# Antibody Fv substitutions against a CCA-adding enzyme C-terminal domain

The target was a CCA-adding enzyme C-terminal domain-containing protein from the Rhizobium/Agrobacterium group.

Target sequence: MPKDAERLAALAARLRLSKAETRFLDHFARAPKPAESIKDAVFDRDLYRYGTEGIIAVLKLELASARTRAEDDSGAMARTARLSALLKRAEAFVKPQFPLSGADVLAAGVEPGPRVGKVLKTIEDEWVAASFAADRAKLIARIKDLSGT

Starting Fv, numbered sequentially along each chain: VH: DVQLQESGPSLVKPSQTLSLTCSVTGDSVDSGYWSWIRKFPGNRLEYMGYVYKDGKTYYNPSLKSRISITRDTSKNQYYLDLNSVTTEDTATYYCANDDGEYWGQGTLVTVSA VL: DIVLTQSPATLSVTPGNSVSLSCRASQSIGGFLHWYQQKSHESPRLLIKYTRSLVSGIPSRFSGSGSGTDFTLSINSVETEDFGMYFCQQDKSDPYTFGGGTKLEIK

The predicted pose of the binder on its target:
């Protein structure tokens, strides 16, 4: 099934779906399908970026499909075990809190205006890419270096 | 995912106004920045401008009196109007989102008598 | 206007080797430098934001470095899909400007 956000939004409008139902369909349409070999750190970054709801739904559908094929196929059994592990990880995921705001960007020397939001988003993306490891001081130092202060 | 698509004429006569539409899906033109960039023959890129919250704009000074970038949030579209075109405005025109991660496929506009 | 000078204009490389592409600004732009790739008949693709921030979905063989006026895009172990044009772009000062590009081609 293609995960086409435009088609799902049009469907939600035609069916007069609730805000919650529409949000769920949008999350499902946008959720990446995890590669079987995905590393945990990459999976956690996807959970942060896309939220857990859509990814959980994708995993549940993939798991159901894998189980219908698993009876005498050792490859399908291995796939089922991996999908179950990813599902458990997604269900246990607690979204880390990004430790900066626009005020921190301004204080670090970025001029007021449109760049504040662009810088803040980029620093958040760097923090996510580092598996949430950078603390507040390291992130602020990055902004100061970027701004030349 | 965010998708952008340019539409409009591929041929415009000198002195006319070039008008292009960018249709956006997967995000709202009501927030963020929505840009126009063009690529001239010979691979030279020029940042033309953007529109962002409350309809505020930035325009490249080289185009300032000729360019207008507007949006229609009900259609989730934004627009480029470039007045008084000459053959030097022949280029491929792109729309792009605010951080440059998503671009339209580009539309070639030729300005010719 | 801030002029971004990219060098070399053309860079020939055998797949598997590593390369570095240079972008030099006519005045300091801090870290407000971004890198794009454009293959034939495709739209530009953002690779790197703010000197070194790798965009989601871009392979880790791409990296950026530099500050002020001198910036480098590095590609470790070039793959066949990496051939095409590379542009730097600054948004420190109005007007925002692009470099003239570097063509990466198979040797």
């Amino acid at each position: 099934m293609p995960k086409d956000a435009e088609r799902l939004a049009a469907l939600a409008a035609r069916l007069r779906l609730s805000k919650a139902e529409t949000r769920f369909l949008d999350h499902f349409a946008r959720a990446p399908k995890p590669a079987e070999s995905i590393k945990d750190a990459v999976f956690d970054r996807d959970l942060y970026r896309y939220g857990t709801e859509g990814i959980i739904a994708v995993l549940k559908l993939e798991l159901a499909s894998a189980r219908t094929r698993a009876e005498d196929d050792s490859g399908a059994m291995a796939r089922t075990a991996r999908l179950s592990a990813l599902l458990k990880r997604a269900e246990a995921f607690v979204k880390p809190q990004f430790p900066l705001s626009g005020a921190d960007v301004l204080a670090a020397g970025v001029e007021p205006g449109p760049r504040v939001g662009k810088v803040l988003k980029t620093i958040e993306d760097e923090w996510v890419a580092a598996s949430f490891a950078a603390d507040r001081a390291k992130l602020i130092a990055r902004i100061k270096d970027l701004s030349g202060t | 995912d965010v998708q952008l698509q340019e539409s409009g004429p591929s041929l415009v006569k000198p002195s006319q106004t070039l008008s292009l539409t960018c249709s956006v899906t997967g995000d709202s033109v009501d927030s963020g920045y929505w840009s126009w960039i063009r690529k001239f023959p010979g691979n030279r890129l020029e940042y033309m401008g953007y529109v962002y919250k409350d309809g505020k704009t930035y325009y490249n000074p080289s185009l300032k009196s000729r360019i207008s970038i507007t949006r229609d949030t009900s259609k989730n579209q934004y627009y480029l109007d470039l007045n008084s075109v000459t053959t030097e405005d022949t280029a491929t025109y792109y729309c792009a989102n605010d951080d440059g991660e998503y671009w339209g496929q580009g539309t070639l506009v030729t300005v010719s008598a | 206007d801030i002029v971004l000078t990219q060098s070399p204009a053309t860079l020939s490389v055998t797949p598997g080797n590593s390369v570095s592409l240079s972008c030099r600004a006519s005045q300091s732009i801090g870290g407000f430098l971004h890198w794009y790739q454009q293959k034939s008949h495709e739209s530009p693709r953002l690779l790197i934001k703010y000197t070194r921030s790798l965009v989601s979905g871009i392979p880790s063989r791409f990296s950026g470095s530099g500050s002020g006026t001198d910036f480098t895009l590095s590609i470790n172990s070039v793959e066949t899909e990496d051939f095409g044009m590379y542009f730097c772009q600054q948004d420190k000062s109005d007007p925002y400007t692009f470099g003239g590009g570097t063509k990466l081609e198979i040797k």

All structures and effects on binding were computed from structure predictions, and none was measured.

## The VL loops and their surroundings

The first mutant was VL K92E, where the lysine had hydrogen-bonded to target Arg115 through the backbone. Its predicted effect was to weaken binding greatly. No reliable pose emerged, and the lost contact alone did not explain so large a drop.

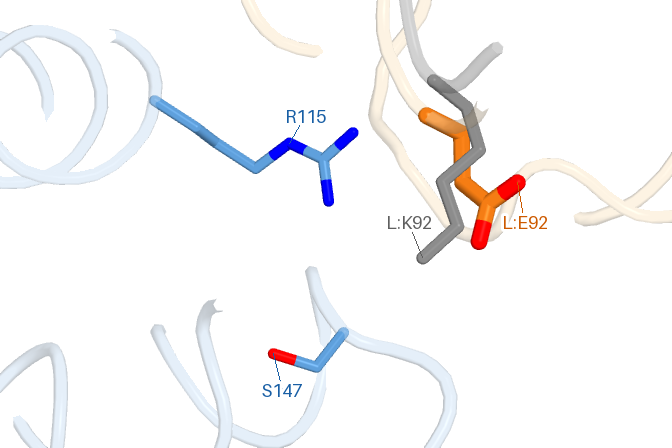
VL K92E beside target Arg115 and Ser147, with the old side chain gray, the new one orange and target residues blue. These views use one predicted model apiece and draw its polar contacts as dashes; some don't hold up in repeat predictions, and the text doesn't count them.

In VL G30K+Y50K+D91E, Gly30 had grazed target Leu146, and Asp91 had a backbone hydrogen bond to target Arg115. VL Tyr50 had rested on target Lys118, Val119, Thr122 and Leu146, with a backbone hydrogen bond to Arg142. The substitutions yielded a far looser predicted binder, with no dependable pose. Burying lysine against valine and leucine was one plausible cost.

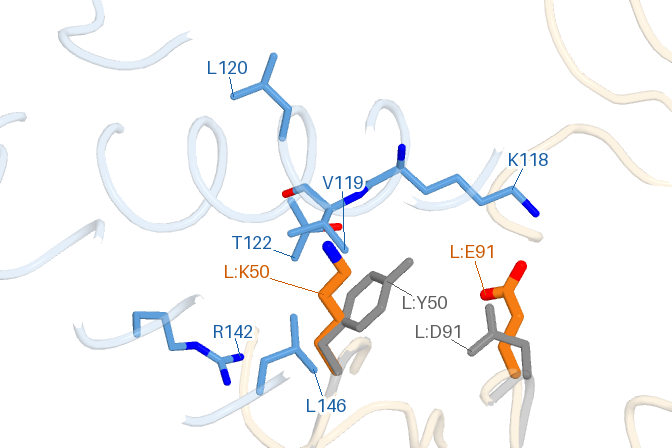
VL Y50K+D91E overlaid on the baseline pose, near target Lys118, Val119, Thr122 and Leu146.

VL Y50L changed that same tyrosine alone. Predicted binding seemed stronger, and this mutant became the baseline. The leucine kept target Val119, Thr122 and Leu146 but left Lys118 and Arg142. Target Lys118 now met VL His34 and formed a salt bridge with VL Asp91, suggesting that the smaller side chain covered the nonpolar patch while freeing the lysine for better partners.

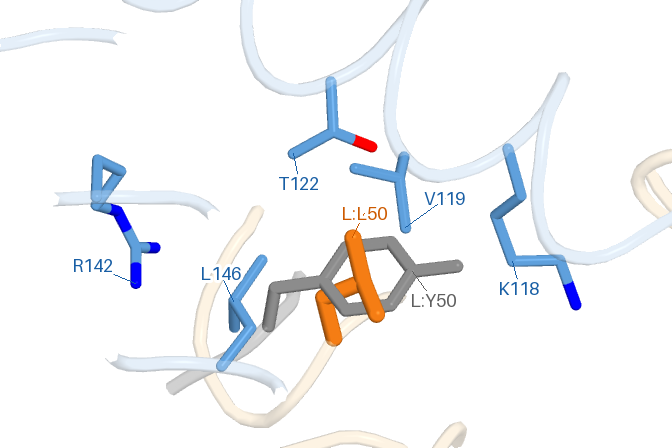
VL Y50L among target Lys118, Val119, Thr122, Arg142 and Leu146.

Next came VH Y50E with VL R52P+S53E. VH Tyr50 had lain against target Pro114, VL Arg52 had sat near the like-charged target Arg142, and VL Ser53 had brushed target Thr122, Glu126 and Arg142. The prediction was a major setback, without a credible pose. Lost ring packing, a proline-distorted loop or repulsion from target Glu126 could each have contributed.

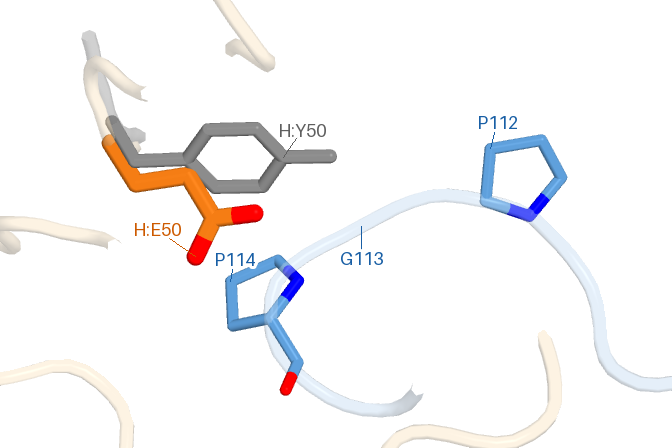
VH Y50E overlaid on the baseline pose, beside target Pro112, Gly113 and Pro114.

## The CDR3 loops around target Arg115

In VL L54R+K92N+D94K, Leu54 had lacked a steady contact. Lys92 had hydrogen-bonded to target Arg115 and the Ser147 backbone, and Asp94 had formed a salt bridge with Arg115. The modelled effect was to weaken binding. VL Asn92 kept only the backbone bond to target Arg115, while VL Arg54 and Lys94 found no steady partner. Losing the salt bridge and the Ser147 bond may both have mattered.

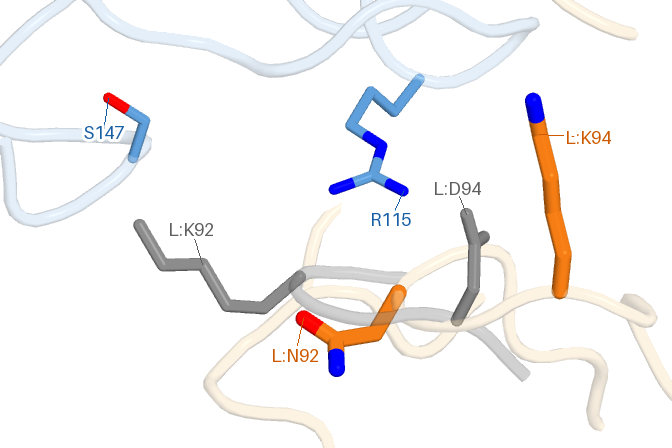
VL K92N+D94K beside target Arg115 and Ser147.

VH D98F with VL Y96F altered two residues touching target Pro114, the tyrosine also reaching Arg115. The pair yielded a tighter predicted binder and was carried forward. VH Phe98 spread across target Pro114, Arg115 and Lys118, while VL Phe96 kept only Arg115. VL Leu50 gained a backbone bond to target Arg142, although VH Asp99 lost its salt bridge to target Lys121. A ring probably suited the proline and the long basic side chains, but neither substitution was tested alone.

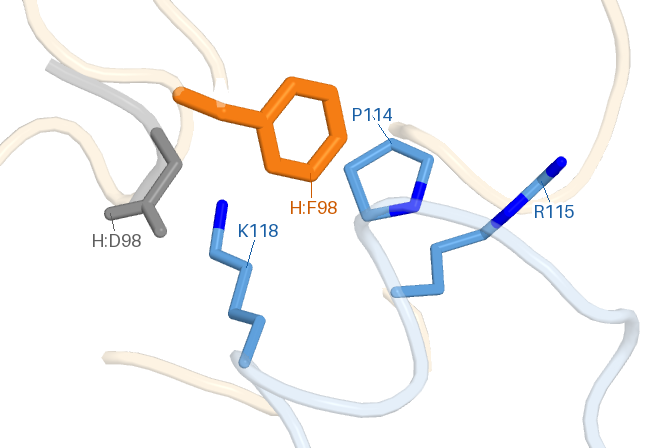
VH D98F at target Pro114, Arg115 and Lys118, with the earlier binder superposed on the new pose.

VH F98D with VL L50Y+R52F replaced that ring, the leucine on the nonpolar patch and the arginine lying against target Arg142. Predicted binding seemed far weaker than for the baseline. VH Asp98 touched only target Lys118, VL Tyr50 matched the leucine's contacts, and VL Phe52 rested on target Arg142. Undoing substitutions from both earlier gains probably outweighed any relief of charge repulsion.

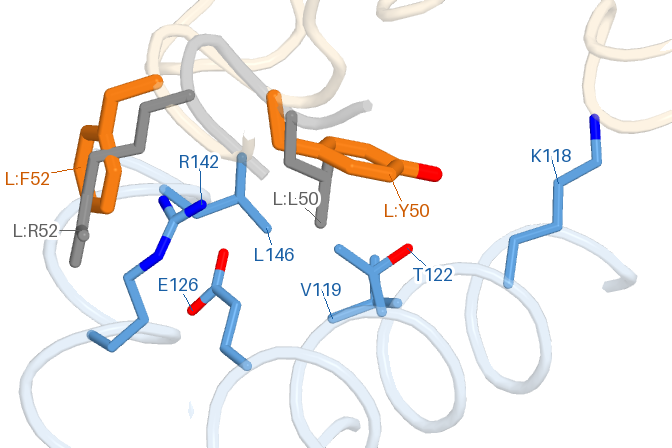
VL L50Y+R52F near target Val119, Thr122, Glu126, Arg142 and Leu146.

## CDR-L2 and the other VL contacts

VL R52W changed only the arginine facing target Arg142. The change was predicted to be neutral and was not kept. The tryptophan lay against target Glu126 and Arg142, and VL Ser53 hydrogen-bonded to Glu126. Removing the like-charge pairing was apparently not enough alone.

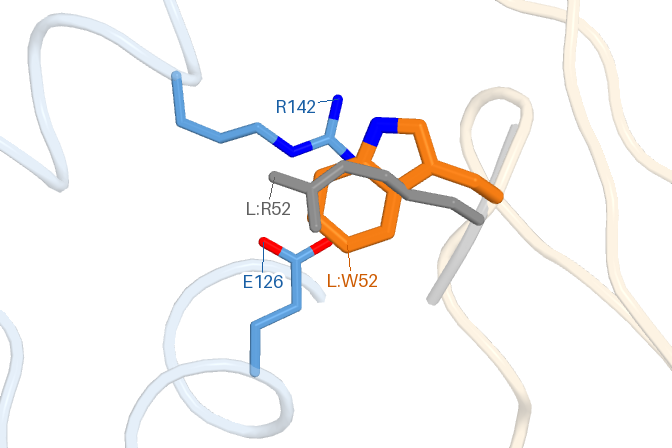
VL R52W beside target Glu126 and Arg142.

VL F32Y+R52W+S56W combined that substitution with two others. Phe32 had touched target Val110, Arg115, Val119 and Leu146, whereas Ser56 had no steady partner. The computed effect was to strengthen binding, making this the baseline. VL Tyr32 kept target Arg115 and Leu146, and VL Trp52 again met target Glu126 and Arg142. VL Trp56 reached target Arg49 and Tyr50, hydrogen-bonding to the latter. This added patch was a plausible source of the gain, though its share was not isolated.

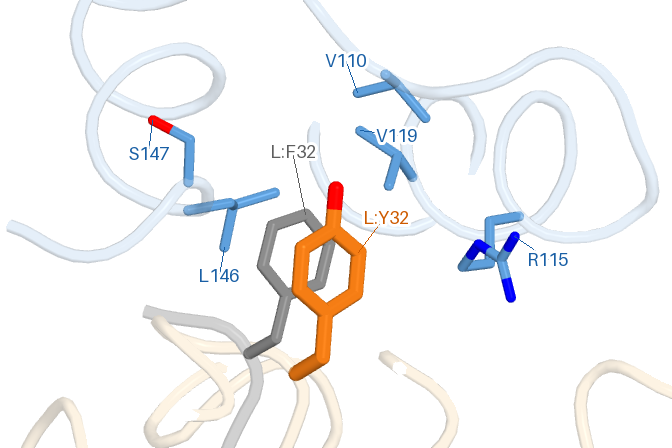
VL F32Y among target Val110, Arg115, Val119, Leu146 and Ser147.

VL D91R replaced an aspartate that had lain against target Arg115, bonded to it through the backbone and formed a salt bridge with Lys118. It yielded a much looser predicted binder that could not be placed reliably. The likely cause was a positive charge introduced between two others, at the cost of the salt bridge.

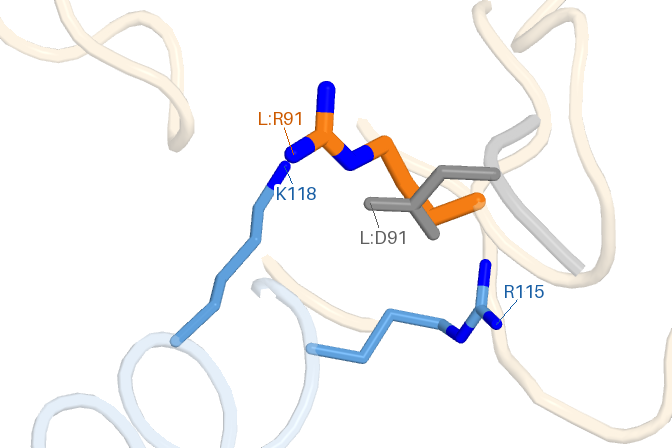
VL D91R overlaid on the baseline pose, beside target Arg115 and Lys118.

VL W52R+W56S+F96Y removed the tryptophans on target Glu126/Arg142 and Arg49/Tyr50, along with a phenylalanine skimming Arg115. Modelled binding seemed weaker than for the baseline. VL Arg52 again faced the like charge, while VL Ser56 and Tyr96 made only glancing contacts. VL Gly31 and Tyr32 slipped from target Leu146 to Ser147, suggesting that the tryptophans had helped hold VL in place.

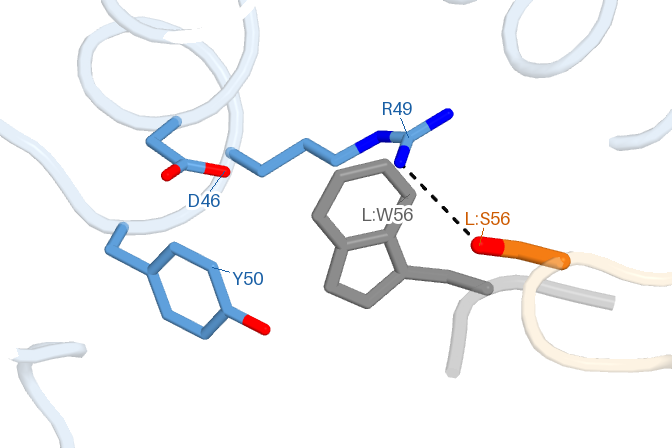
VL W56S near target Asp46, Arg49 and Tyr50.

## The Pro114 patch and the adjoining helix

In VH Y33F+F98D with VL W52S, VH Tyr33 had covered target Gly113 and Pro114, VH Phe98 target Pro114, Arg115 and Lys118, and VL Trp52 target Glu126 and Arg142. The prediction was a setback. The pose shifted, bringing VH Phe33 onto target Pro112, Gly113 and Val116. VH Asp98 only grazed the target, VL Ser52 had no steady contact, and CDR-L1 lost target Leu146. Removing two rings probably loosened the fit.

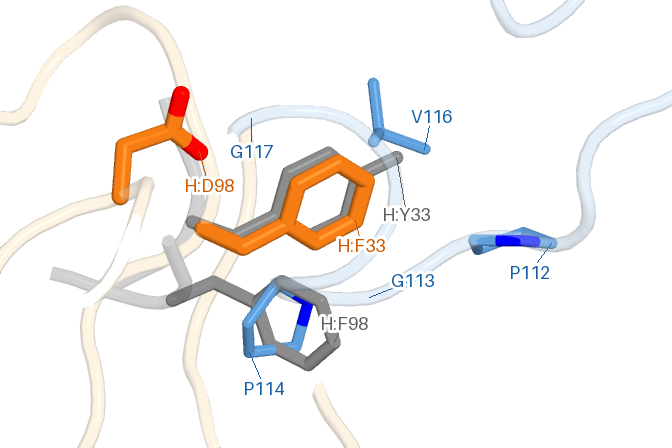
VH Y33F+F98D along target Pro112 to Gly117, with the earlier binder superposed on the new pose.

VL F96W enlarged the residue skimming target Arg115. Its predicted effect was to leave binding about as it was, so the baseline stayed. The tryptophan reached target Pro114, and VL Lys92 regained its backbone bond to target Arg115. The position appeared to tolerate a larger ring without rewarding it.

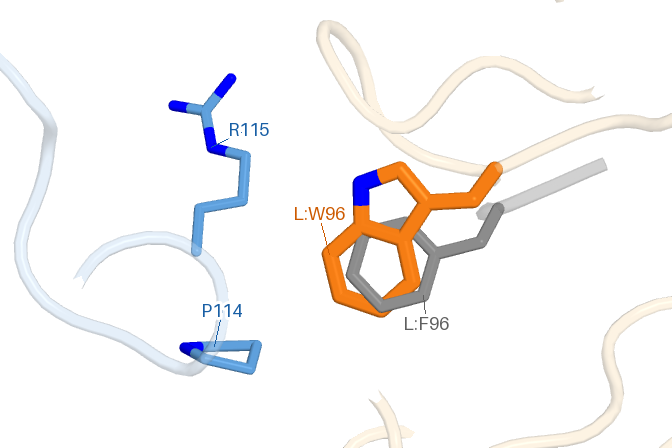
VL F96W beside target Pro114 and Arg115.

In VH Y50F with VL K49N+Q89T, VH Tyr50 had rested on target Pro114, VL Lys49 had hydrogen-bonded to target Thr122, and VL Gln89 had brushed target Lys118. These yielded a predicted binder equivalent to the baseline and were not kept. VH Phe50 and VL Asn49 held their packing, while the hydrogen bond and the glancing contact disappeared. Those two contacts and the tyrosine hydroxyl seemed dispensable.

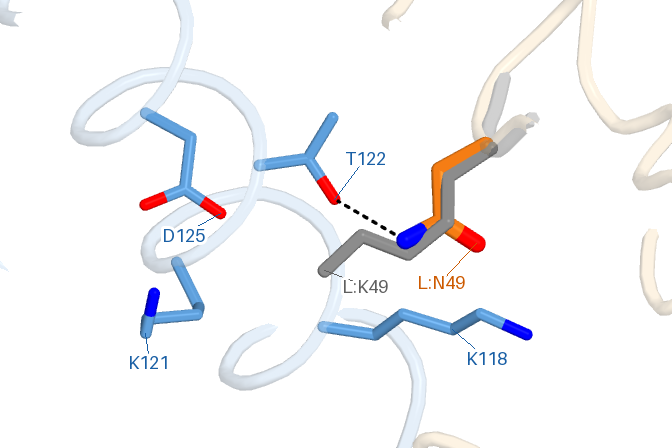
VL K49N near target Lys118, Lys121, Thr122 and Asp125.

VL L50E replaced the leucine on target Val119, Thr122 and Leu146, which also had a backbone bond to Arg142. Predicted binding seemed far weaker, and no trustworthy pose emerged. Burying a carboxylate on this largely nonpolar patch was probably too costly, despite the basic residues nearby.

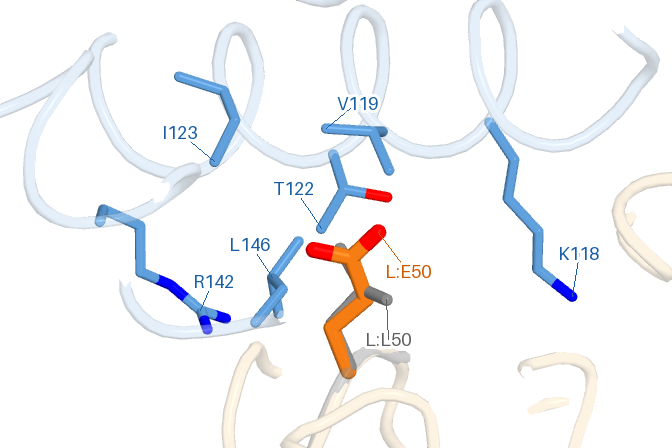
VL L50E overlaid on the baseline pose, among target Lys118, Val119, Thr122, Ile123, Arg142 and Leu146.

VH F98N with VL W52R exchanged the rings on target Pro114/Arg115/Lys118 and Glu126/Arg142. The prediction was a large setback. VH Asn98 kept only target Pro114, VL Arg52 had no steady partner, and CDR-L1 slid from target Leu146 to Ser147. Lost aromatic packing at either site could have been responsible.

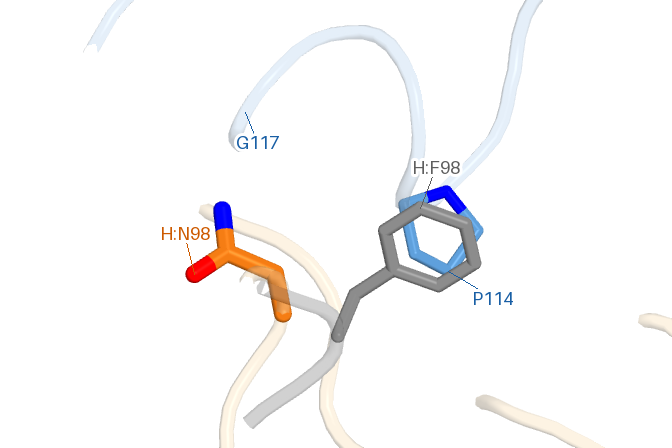
VH F98N near target Pro114 and Gly117, with the earlier binder superposed on the new pose.

## What the target wants

The best design carried VH D98F and VL F32Y+Y50L+R52W+S56W+Y96F. It had a confidently modelled interface and far better predicted binding than the starting Fv.

Final sequence: VH: DVQLQESGPSLVKPSQTLSLTCSVTGDSVDSGYWSWIRKFPGNRLEYMGYVYKDGKTYYNPSLKSRISITRDTSKNQYYLDLNSVTTEDTATYYCANFDGEYWGQGTLVTVSA VL: DIVLTQSPATLSVTPGNSVSLSCRASQSIGGYLHWYQQKSHESPRLLIKLTWSLVWGIPSRFSGSGSGTDFTLSINSVETEDFGMYFCQQDKSDPFTFGGGTKLEIK

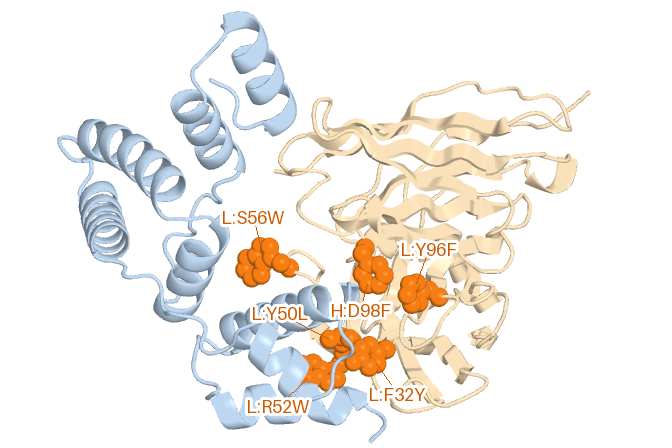
The final complex, with the target pale blue, the binder pale orange and side chains that differ from the start as orange spheres.

The predictions favored a compact nonpolar residue at VL 50 against target Val119, Thr122 and Leu146, and aspartate at VL 91 beside target Lys118. These positions had the clearest support from single substitutions. Combined mutants favored rings at VH 98 over target Pro114, Arg115 and Lys118, and at VL 56 against target Arg49 and Tyr50. Tryptophan at VL 52 accompanied that gain but was neutral alone. Rings at VH 33, VH 50 and VL 32 completed the packing, while VL 49 and VL 96 tolerated the changes tried on the best design.

The predictions argued against charge at VL 50, arginine at VL 91, glutamate at VL 92 and small polar residues at VH 98. Although the site was rich in lysine and arginine, it seemed to reward nonpolar packing and a well-placed salt bridge more than added acidic residues.